Q: An arginine, the first of an adjacent pair on a helix, is the landmark of this site on the Peptidase A2 domain-containing protein from Treponema primitia.

The target sequence is: MGTVYAEITLKNAGDVINVRRGYIKEEEVRETTVRALVDTGAGTLIINEEIRQKLGLAIQGLRSASLANEVKEICKVTEPVEIHWKNRETACTSLMISGAGPVLLGAIPLEDMDLIVNPAKQELVGAHGDEVVALLC

The starting minibinder, 70 residues long, is: SEEERKNIRSAVREALFEFSGDEADEDAVRRFFRDFFRRNGYSDELLRYYLERFLRQLRRWRRFLARLAQ

Predicted structure:
């Protein structure tokens, strides 16, 4: 599988909740649109410090991770992020791993939005066309 | 209905804030969703659907973090 990018919009999920509750207006939702690398090995959404600051996400936890060859690194767990791709959306917690790498769109949000990579076109597409299949038996 | 789905999605977002840590108790998650669905008169079918999805996401998240710790 070659390198695949997707344009996604990330929103502070807490801001989205506050809009629905009437505490803030829609234009106050912190958001950014990025070209994310689709990487099912990442597991979840991985962001960098620039994106975290743009979205106003707090760090809500730390995780110690063992990289290959037993190098240990501290990963930061952020407040939830809402992810939008075209007319599909989901929310998940995200990780920050050190460095200024690209935003990684991992397996959890991809599966929740029912998305796969089209191997012939090397692009992200709906697993069932334009329809999101709600059943995951 | 559309308003029903928006309300449930808002509850899912709240559950992420409450239960995304390592200390999340699956029984607490089940109580949260059961109470929310019953208060609003939503069907058991919808409860099963959203609860199953949320718990699957939570378990994948935990498995992913456990893999990083190795």
């Amino acid at each position: 599988m070659g390198t695949v990018y997707a344009e996604i919009t990330l929103k502070n999920a807490g801001d989205v909740i506050n809009v629905r509750r009437g505490y803030i207006k829609e234009e106050e939702v912190r958001e950014t649109t990025v070209r994310a690398l689709v990487d099912t090995g990442a597991g979840t959404l991985i962001i960098n410090e620039e994106i975290r600051q743009k979205l106003g996400l707090a760090i809500q936890g730390l995780r110690s991770a063992s990289l290959a060859n037993e190098v240990k690194e501290i990963c930061k767990v952020t407040e939830p992020v809402e992810i939008h791709w075209k007319n599909r959306e989901t929310a998940c917690t995200s990780l920050m791993i050190s460095g200024a790498g690209p935003v990684l769109l991992g397996a959890i949000p991809l599966e929740d939005m029912d998305l796969i990579v089209n191997p012939a076109k090397q692009e992200l597409v709906g697993a069932h066309g334009d329809e999101v299949v709600a059943l995951l038996c | 209905s559309e308003e029903e789905r928006k309300n449930i999605r808002s509850a899912v977002r709240e559950a992420l804030f409450e239960f995304s840590g390592d200390e999340a108790d699956e029984d607490a998650v089940r109580r949260f969703f059961r109470d929310f669905f019953r208060r609003n008169g939503y069907s058991d079918e919808l409860l099963r659907y959203y609860l199953e999805r949320f718990l699957r996401q939570l378990r994948r998240w935990r498995r992913f973090l456990a893999r990083l710790a190795q």

What kind of evidence do we have about substitutions in this binder?

A: Every structure is a computed model of binder and target together, and every binding outcome is a prediction from those models, not a measurement.

Q: With the starting binder as the baseline, does predicted binding go down after Lys6Ala, Glu14Gln and Ala69Tyr?

A: Yes, it goes down. Two charges leave helix 1 and an aromatic ring joins the tail, but neither binder is placed reliably on the target, so contacts offer no explanation.

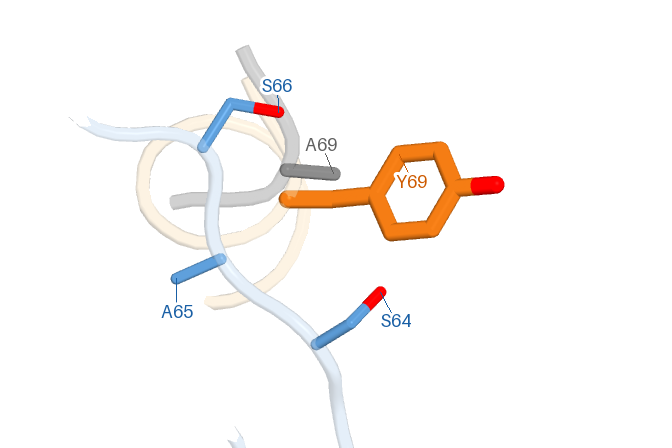
Ala69Tyr is shown with the old side chain in gray, the new one in orange, and target Ser64, Ala65 and Ser66 in blue. Each close-up shows one of several predicted models, with close polar atoms joined by dashes; the text goes by what most predictions agree on, which may be fewer bonds.

Q: Are Leu16Pro, Gln57Gly and Ala69Asp together enhancing, neutral or detrimental for predicted affinity?

A: Detrimental. There is no dependable pose to interpret, though proline in helix 1 and glycine in helix 3 could both destabilize the binder's fold.

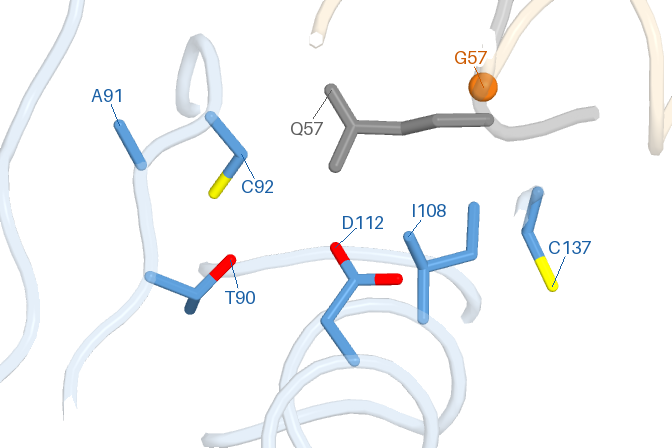
Gln57Gly is shown with target residues including Ala91, Ile108 and Asp112.

Q: True or false: with Asn7Arg and Ser10Ala, the design is expected to bind less well than the baseline.

A: True. Both substitutions lie in helix 1, and the binder's placement remains too uncertain to say why.

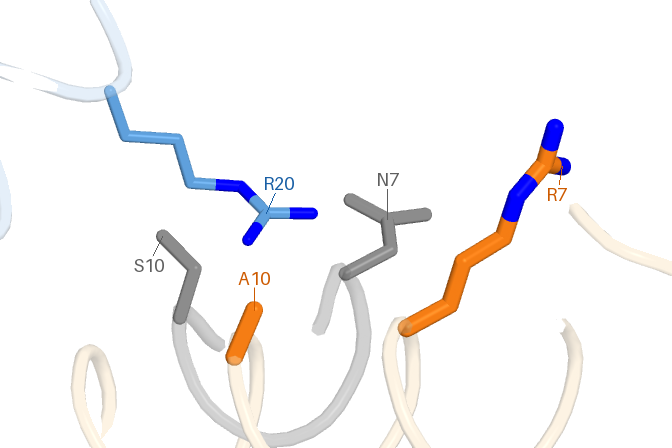
Ser10Ala and Asn7Arg appear with target Arg20.

Q: Does modelled binding drop after Ser20Arg and Phe64Asn?

A: Yes, it drops. A loop gains a positive charge and helix 3 loses a hydrophobic ring, but no trustworthy contacts link either change to the result.

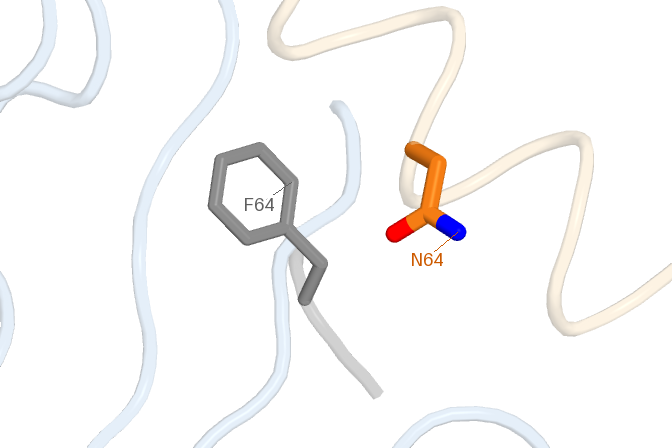
Phe64Asn is shown with the old binder laid onto the new pose and no target residue near enough to draw.

Q: How would you classify the predicted effect of Arg53Gln with Leu68Tyr?

A: Detrimental. Helix 3 loses a charge and the tail gains a tyrosine, still without a settled position on the target.

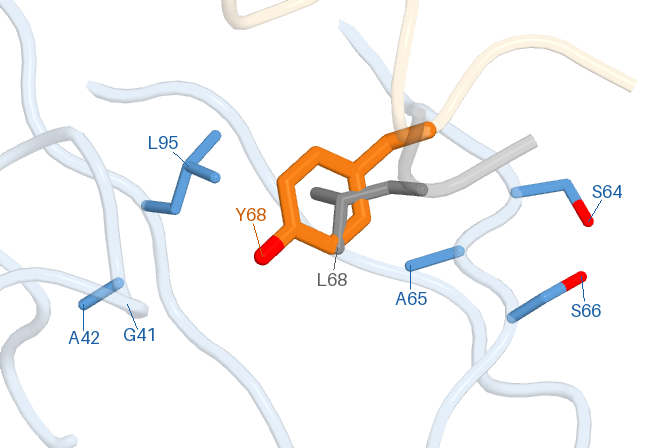
Leu68Tyr appears with target residues including Ser64, Ala65 and Leu95.

Q: True or false: Arg53Ser and Arg56Lys weaken predicted binding.

A: True. These helix 3 substitutions also leave the docking unresolved, so the starting sequence remains the baseline.

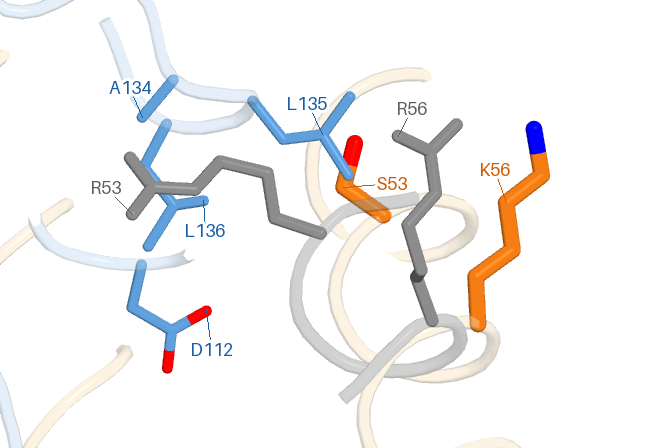
Arg53Ser and Arg56Lys appear with target Asp112, Ala134, Leu135 and Leu136.

Q: After Ser10Ala, Tyr49Phe and Leu68Tyr, does predicted binding go down?

A: No, it goes up instead, and this design becomes the baseline. A credible pose emerges. Ala10 in helix 1 rests against target Arg20. In the tail, Tyr68 lies across target Arg63, Ser64, Ala65, Cys75 and Leu95, a surface suited to a broad ring, and its backbone hydrogen-bonds to that Arg63. Phe49 in helix 3 makes no consistent contact. Ser10Ala and Leu68Tyr each also occur in a losing design, so context may matter, and no single substitution earns the credit.

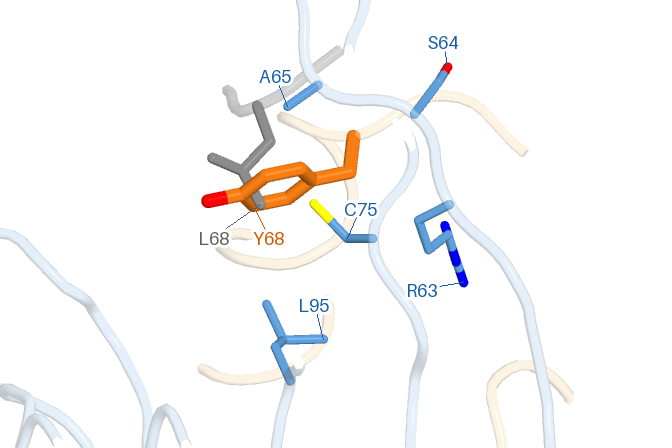
Leu68Tyr is shown with target Arg63, Ser64, Ala65, Cys75 and Leu95.

Q: Classify Arg13Tyr with Ala69Ser: enhancing, neutral or detrimental?

A: Strongly enhancing in the prediction, and both carry forward. In helix 1, Arg13 touches target Val16 and forms salt bridges with target Glu82 and Glu89. Tyr13 gives up the bridges but hydrogen-bonds to target Glu82 and extends the packing to target Ala13, Ile17 and Ala91. A ring tipped with a hydroxyl plausibly suits this nonpolar patch with an acidic edge.

Ser69 keeps the tail's backbone hydrogen bond with target Ser64 and adds further hydrogen bonding to it. Elsewhere, binder Glu3, Leu16 and Phe17 gain contacts with target Arg20, Pro80 and Glu79, respectively, while helix 1 loses contacts with target Leu135 and Leu136. The gain belongs to the pair.

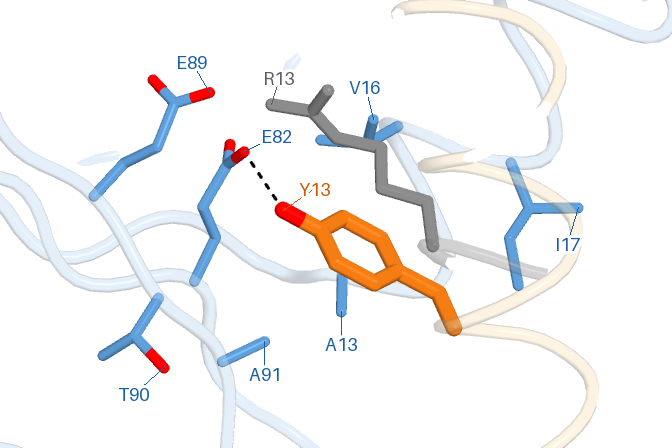
Arg13Tyr appears with target residues including Val16, Ile17, Glu82 and Glu89.

Q: True or false: Arg5Trp, Tyr13Arg and Tyr68Gln leave predicted binding below the baseline.

A: True, far below, and the model no longer places the binder reliably. In the baseline, Arg5 only grazes target Cys137, whereas both tyrosines pack broadly. Losing the rings is a likely cause, though the effects cannot be separated.

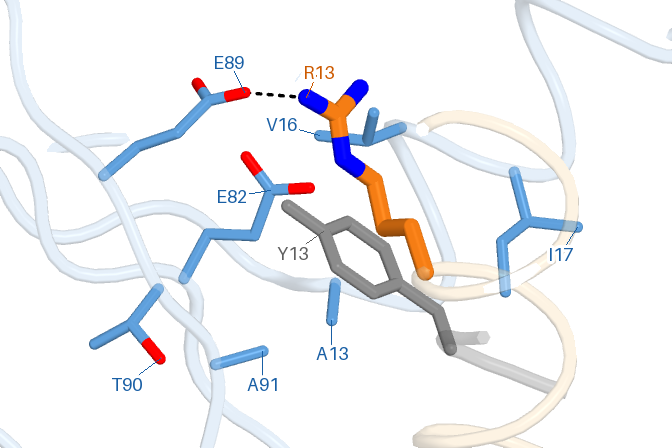
Tyr13Arg appears with target residues including Val16, Ile17, Glu82 and Ala91.

Q: Does computed binding fall with Phe17Ile and Gln57Ile?

A: Yes, sharply. Phe17 in helix 1 covers target Gly14, Ile17, Glu79 and Pro80. Isoleucine retains only the proline contact, although its backbone hydrogen-bonds to target Gln60. In helix 3, Gln57 touches target Ile108 and hydrogen-bonds to the backbone of target Ala91, which an isoleucine side chain cannot do. Ile57 meets target Asp112 and Leu136 instead, and binder Arg53 loses its salt bridge to that aspartate. Either substitution could be costly.

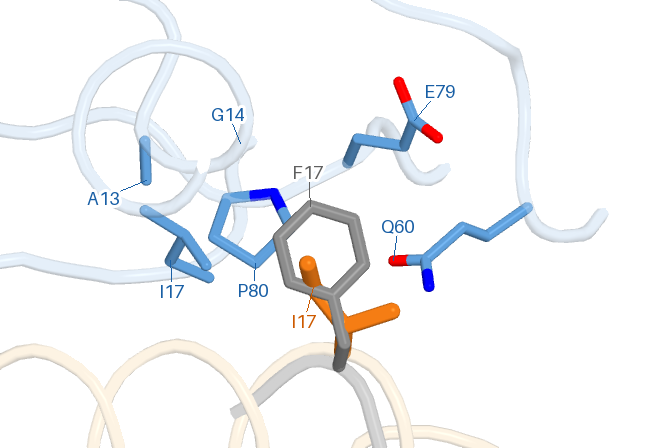
Phe17Ile is shown with target residues including Gly14, Ile17, Gln60 and Pro80.

Q: Are Glu14Ala, Phe49Leu and Trp61Ala enhancing, neutral or detrimental?

A: Severely detrimental to predicted affinity. Glu14 leans on target Ile17 and pairs with target Arg21, while alanine only brushes the isoleucine. Phe49 reaches target Leu135 in this baseline, but leucine has no stable contact. Trp61 in helix 3 spans target Thr44, Val77, Thr93 and Ile108, and alanine scarcely reaches the last. Binder Phe64 and Ser69 also lose contacts. Shrinking several side chains at once may remove too much interface.

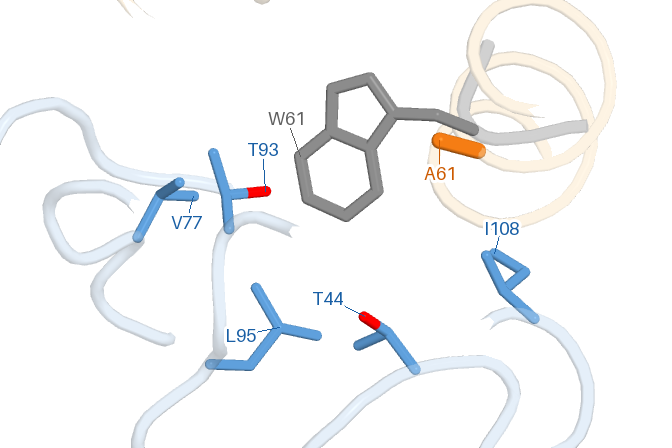
Trp61Ala appears with target Thr44, Val77, Thr93, Leu95 and Ile108.

Q: True or false: with Glu3Asp and Trp61Glu, the design is predicted to bind less well.

A: False; it stays about level, and the baseline is retained. Asp3 preserves the salt bridge to target Arg20, while Glu61 keeps only target Ile108 from the tryptophan's contacts. Binder Asn7 gains a hydrogen bond to target Arg20 and binder Leu65 meets target Leu95, perhaps compensating. This cautions against blaming the previous result on losing tryptophan alone.

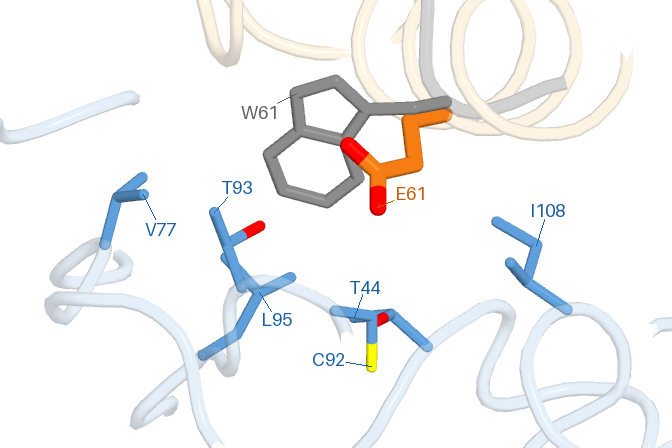
Trp61Glu appears with target residues including Thr44, Val77, Thr93 and Ile108.

Q: After Phe49Met, Arg60Trp and Arg67Gly, does predicted binding decline?

A: Yes, by a large margin. All lie in helix 3. Met49 maintains contact with target Leu135. Trp60 trades arginine's salt bridge with target Glu111 for added packing against target Gly43, Thr44 and Leu95. Gly67 loses only faint contacts but may loosen the helix. Binder Arg56 gains salt bridges, yet binder Glu3, Glu14 and Trp61 lose contacts, suggesting a disturbance across the interface.

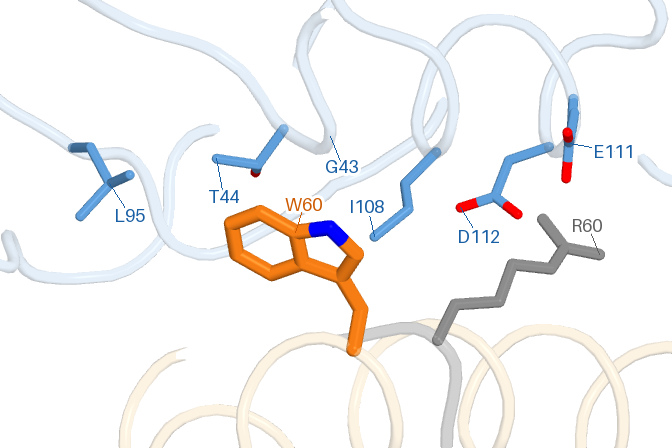
Arg60Trp is shown with target residues including Thr44, Leu95, Ile108 and Glu111.

Q: How do Asn7Asp, Arg9Phe and Phe17Ile classify for modelled affinity?

A: Detrimental. Asp7 turns a glancing contact with target Arg20 into a salt bridge. Phe9 lies against target Glu89 without arginine's charge pairing, which binder Arg5 takes over. Isoleucine at binder position 17 again packs only against target Pro80. That recurrence suggests the wider phenyl ring fits better, although neither design isolates it.

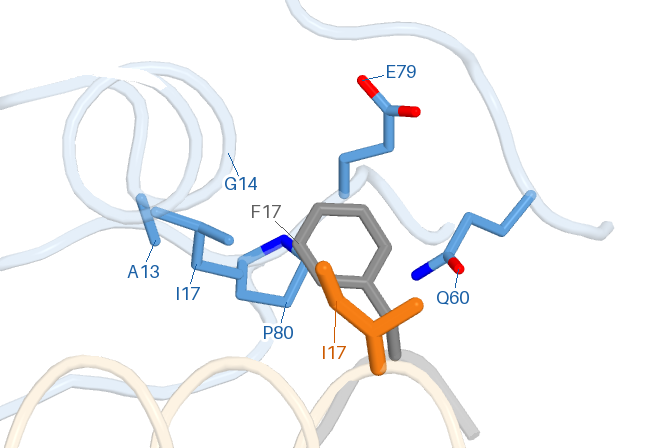
Phe17Ile appears with target residues including Gly14, Ile17, Glu79 and Pro80.

Q: True or false: Asn7Met, Ser20Phe and Arg53Pro reduce predicted binding.

A: True, and greatly. Met7, like asparagine, only skims target Arg20. In the loop, Phe20 replaces serine's hydrogen bond to target Thr93 with packing. Pro53 gives up the salt bridge to target Asp112 and, lacking a backbone amide hydrogen, may distort helix 3. Binder Glu14, Phe64 and Ser69 lose contacts too.

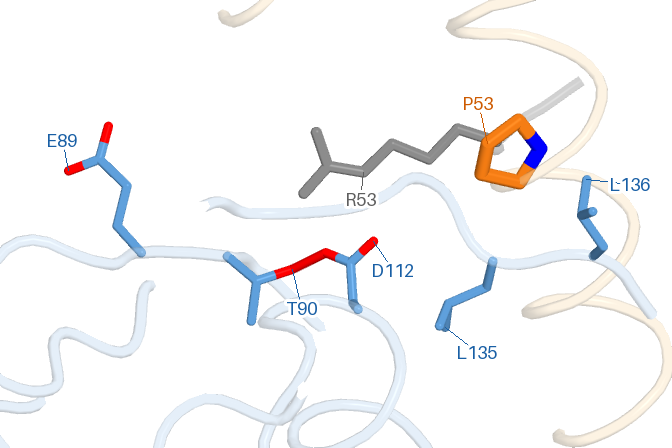
Arg53Pro is shown with target residues including Asp112, Leu135 and Leu136.

Q: Does expected binding go down with Arg9Lys and Arg60Ala?

A: No, it rises, and this design becomes the baseline. In helix 1, Arg9 pairs with target Glu89, whereas Lys9 bridges target Glu82 as well, apparently making fuller use of the acidic patch. Ala60 loses the salt bridge to target Glu111 but stays against target Ile108, so that bridge seems dispensable here. Either substitution, or both, could supply the gain.

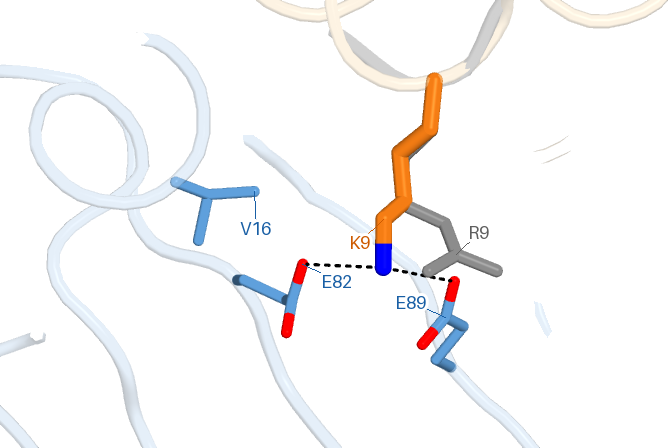
Arg9Lys appears with target Val16, Glu82 and Glu89.

Q: Classify the predicted effect of Glu3Asp with Gly21Leu.

A: Detrimental. Asp3 again holds the salt bridge to target Arg20. Gly21 has no lasting contact, and leucine hardly reaches target Thr93. Farther away, binder Phe64 leaves target Thr44, and binder Tyr68 exchanges target Arg63 and Cys75 for target Ser66. The loop may need glycine's flexibility, but the local contacts do not explain the decline.

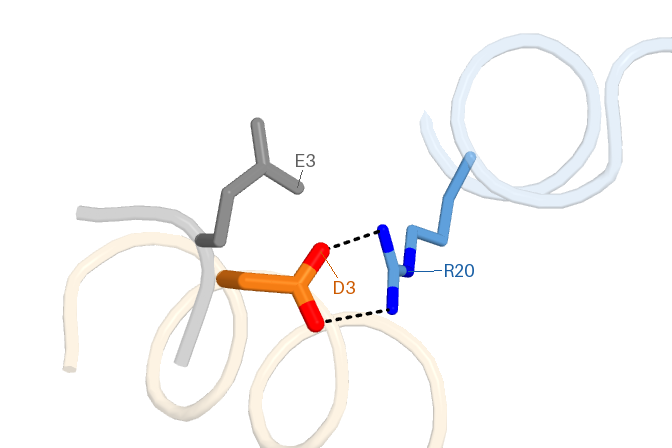
Glu3Asp is shown with target Arg20.

Q: True or false: with Glu14Arg, Asp22Ala and Ser69His, predicted binding falls short of the baseline.

A: False; it is about the same, and the baseline stands. Arg14 still rests on target Ile17, but puts a like charge beside target Arg21 in place of a salt bridge. Ala22 loses a marginal loop contact with target Arg63, and His69 preserves the backbone hydrogen bond with target Ser64. Packing may therefore matter more than charge at binder position 14.

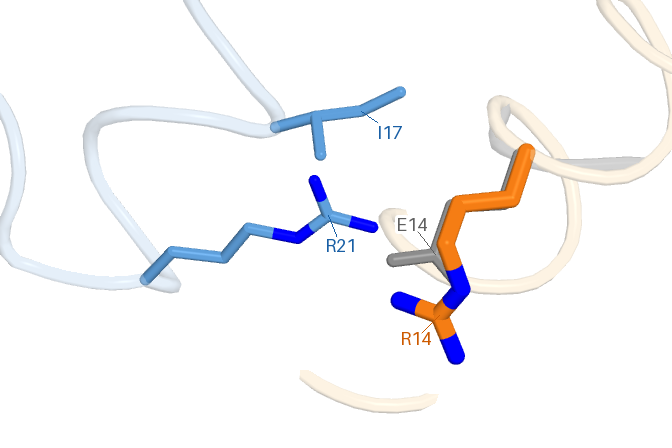
Glu14Arg appears with target Ile17 and Arg21.

Q: Which design is best overall?

A: The one carrying Arg9Lys, Ser10Ala, Arg13Tyr, Tyr49Phe, Arg60Ala, Leu68Tyr and Ala69Ser. It is predicted to bind far better than the start, with a confidently modelled interface.

Its sequence is: SEEERKNIKAAVYEALFEFSGDEADEDAVRRFFRDFFRRNGYSDELLRFYLERFLRQLRAWRRFLARYSQ

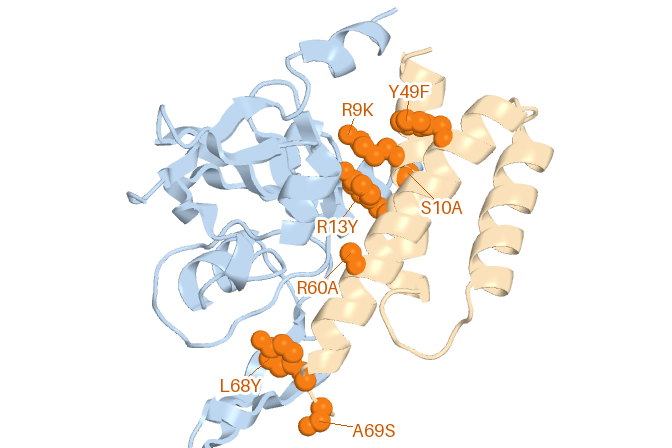
The whole final complex shows the target in pale blue and the binder in pale orange, with side chains that differ from the start as orange spheres.

Q: What does this target want from a binder?

A: On helix 1, the predictions favor aromatic rings: Tyr13 against target Val16 and Ile17 with a hydrogen bond to target Glu82, and Phe17 spanning target Gly14 and Pro80. Around them, they favor a small Ala10 and an acidic residue 3 beside target Arg20, and Lys9 between target Glu82 and Glu89.

On helix 3, the favored design pairs Arg53 with target Asp112, offers polar Gln57 to the backbone of target Ala91, and sets a small Ala60 against target Ile108. Binder Trp61 and Phe64 cover the surface around target Thr44 and Leu95. The tail lays Tyr68 along the strand containing target Ser64, where binder residue 69 contributes its backbone.

Binder positions 14, 61 and 69 tolerate some replacements. The predictions argue against proline or glycine within the helices, losing the rings at binder positions 13, 17 and 68, and trimming several packing side chains together. Since every design combines substitutions, these preferences remain inferences.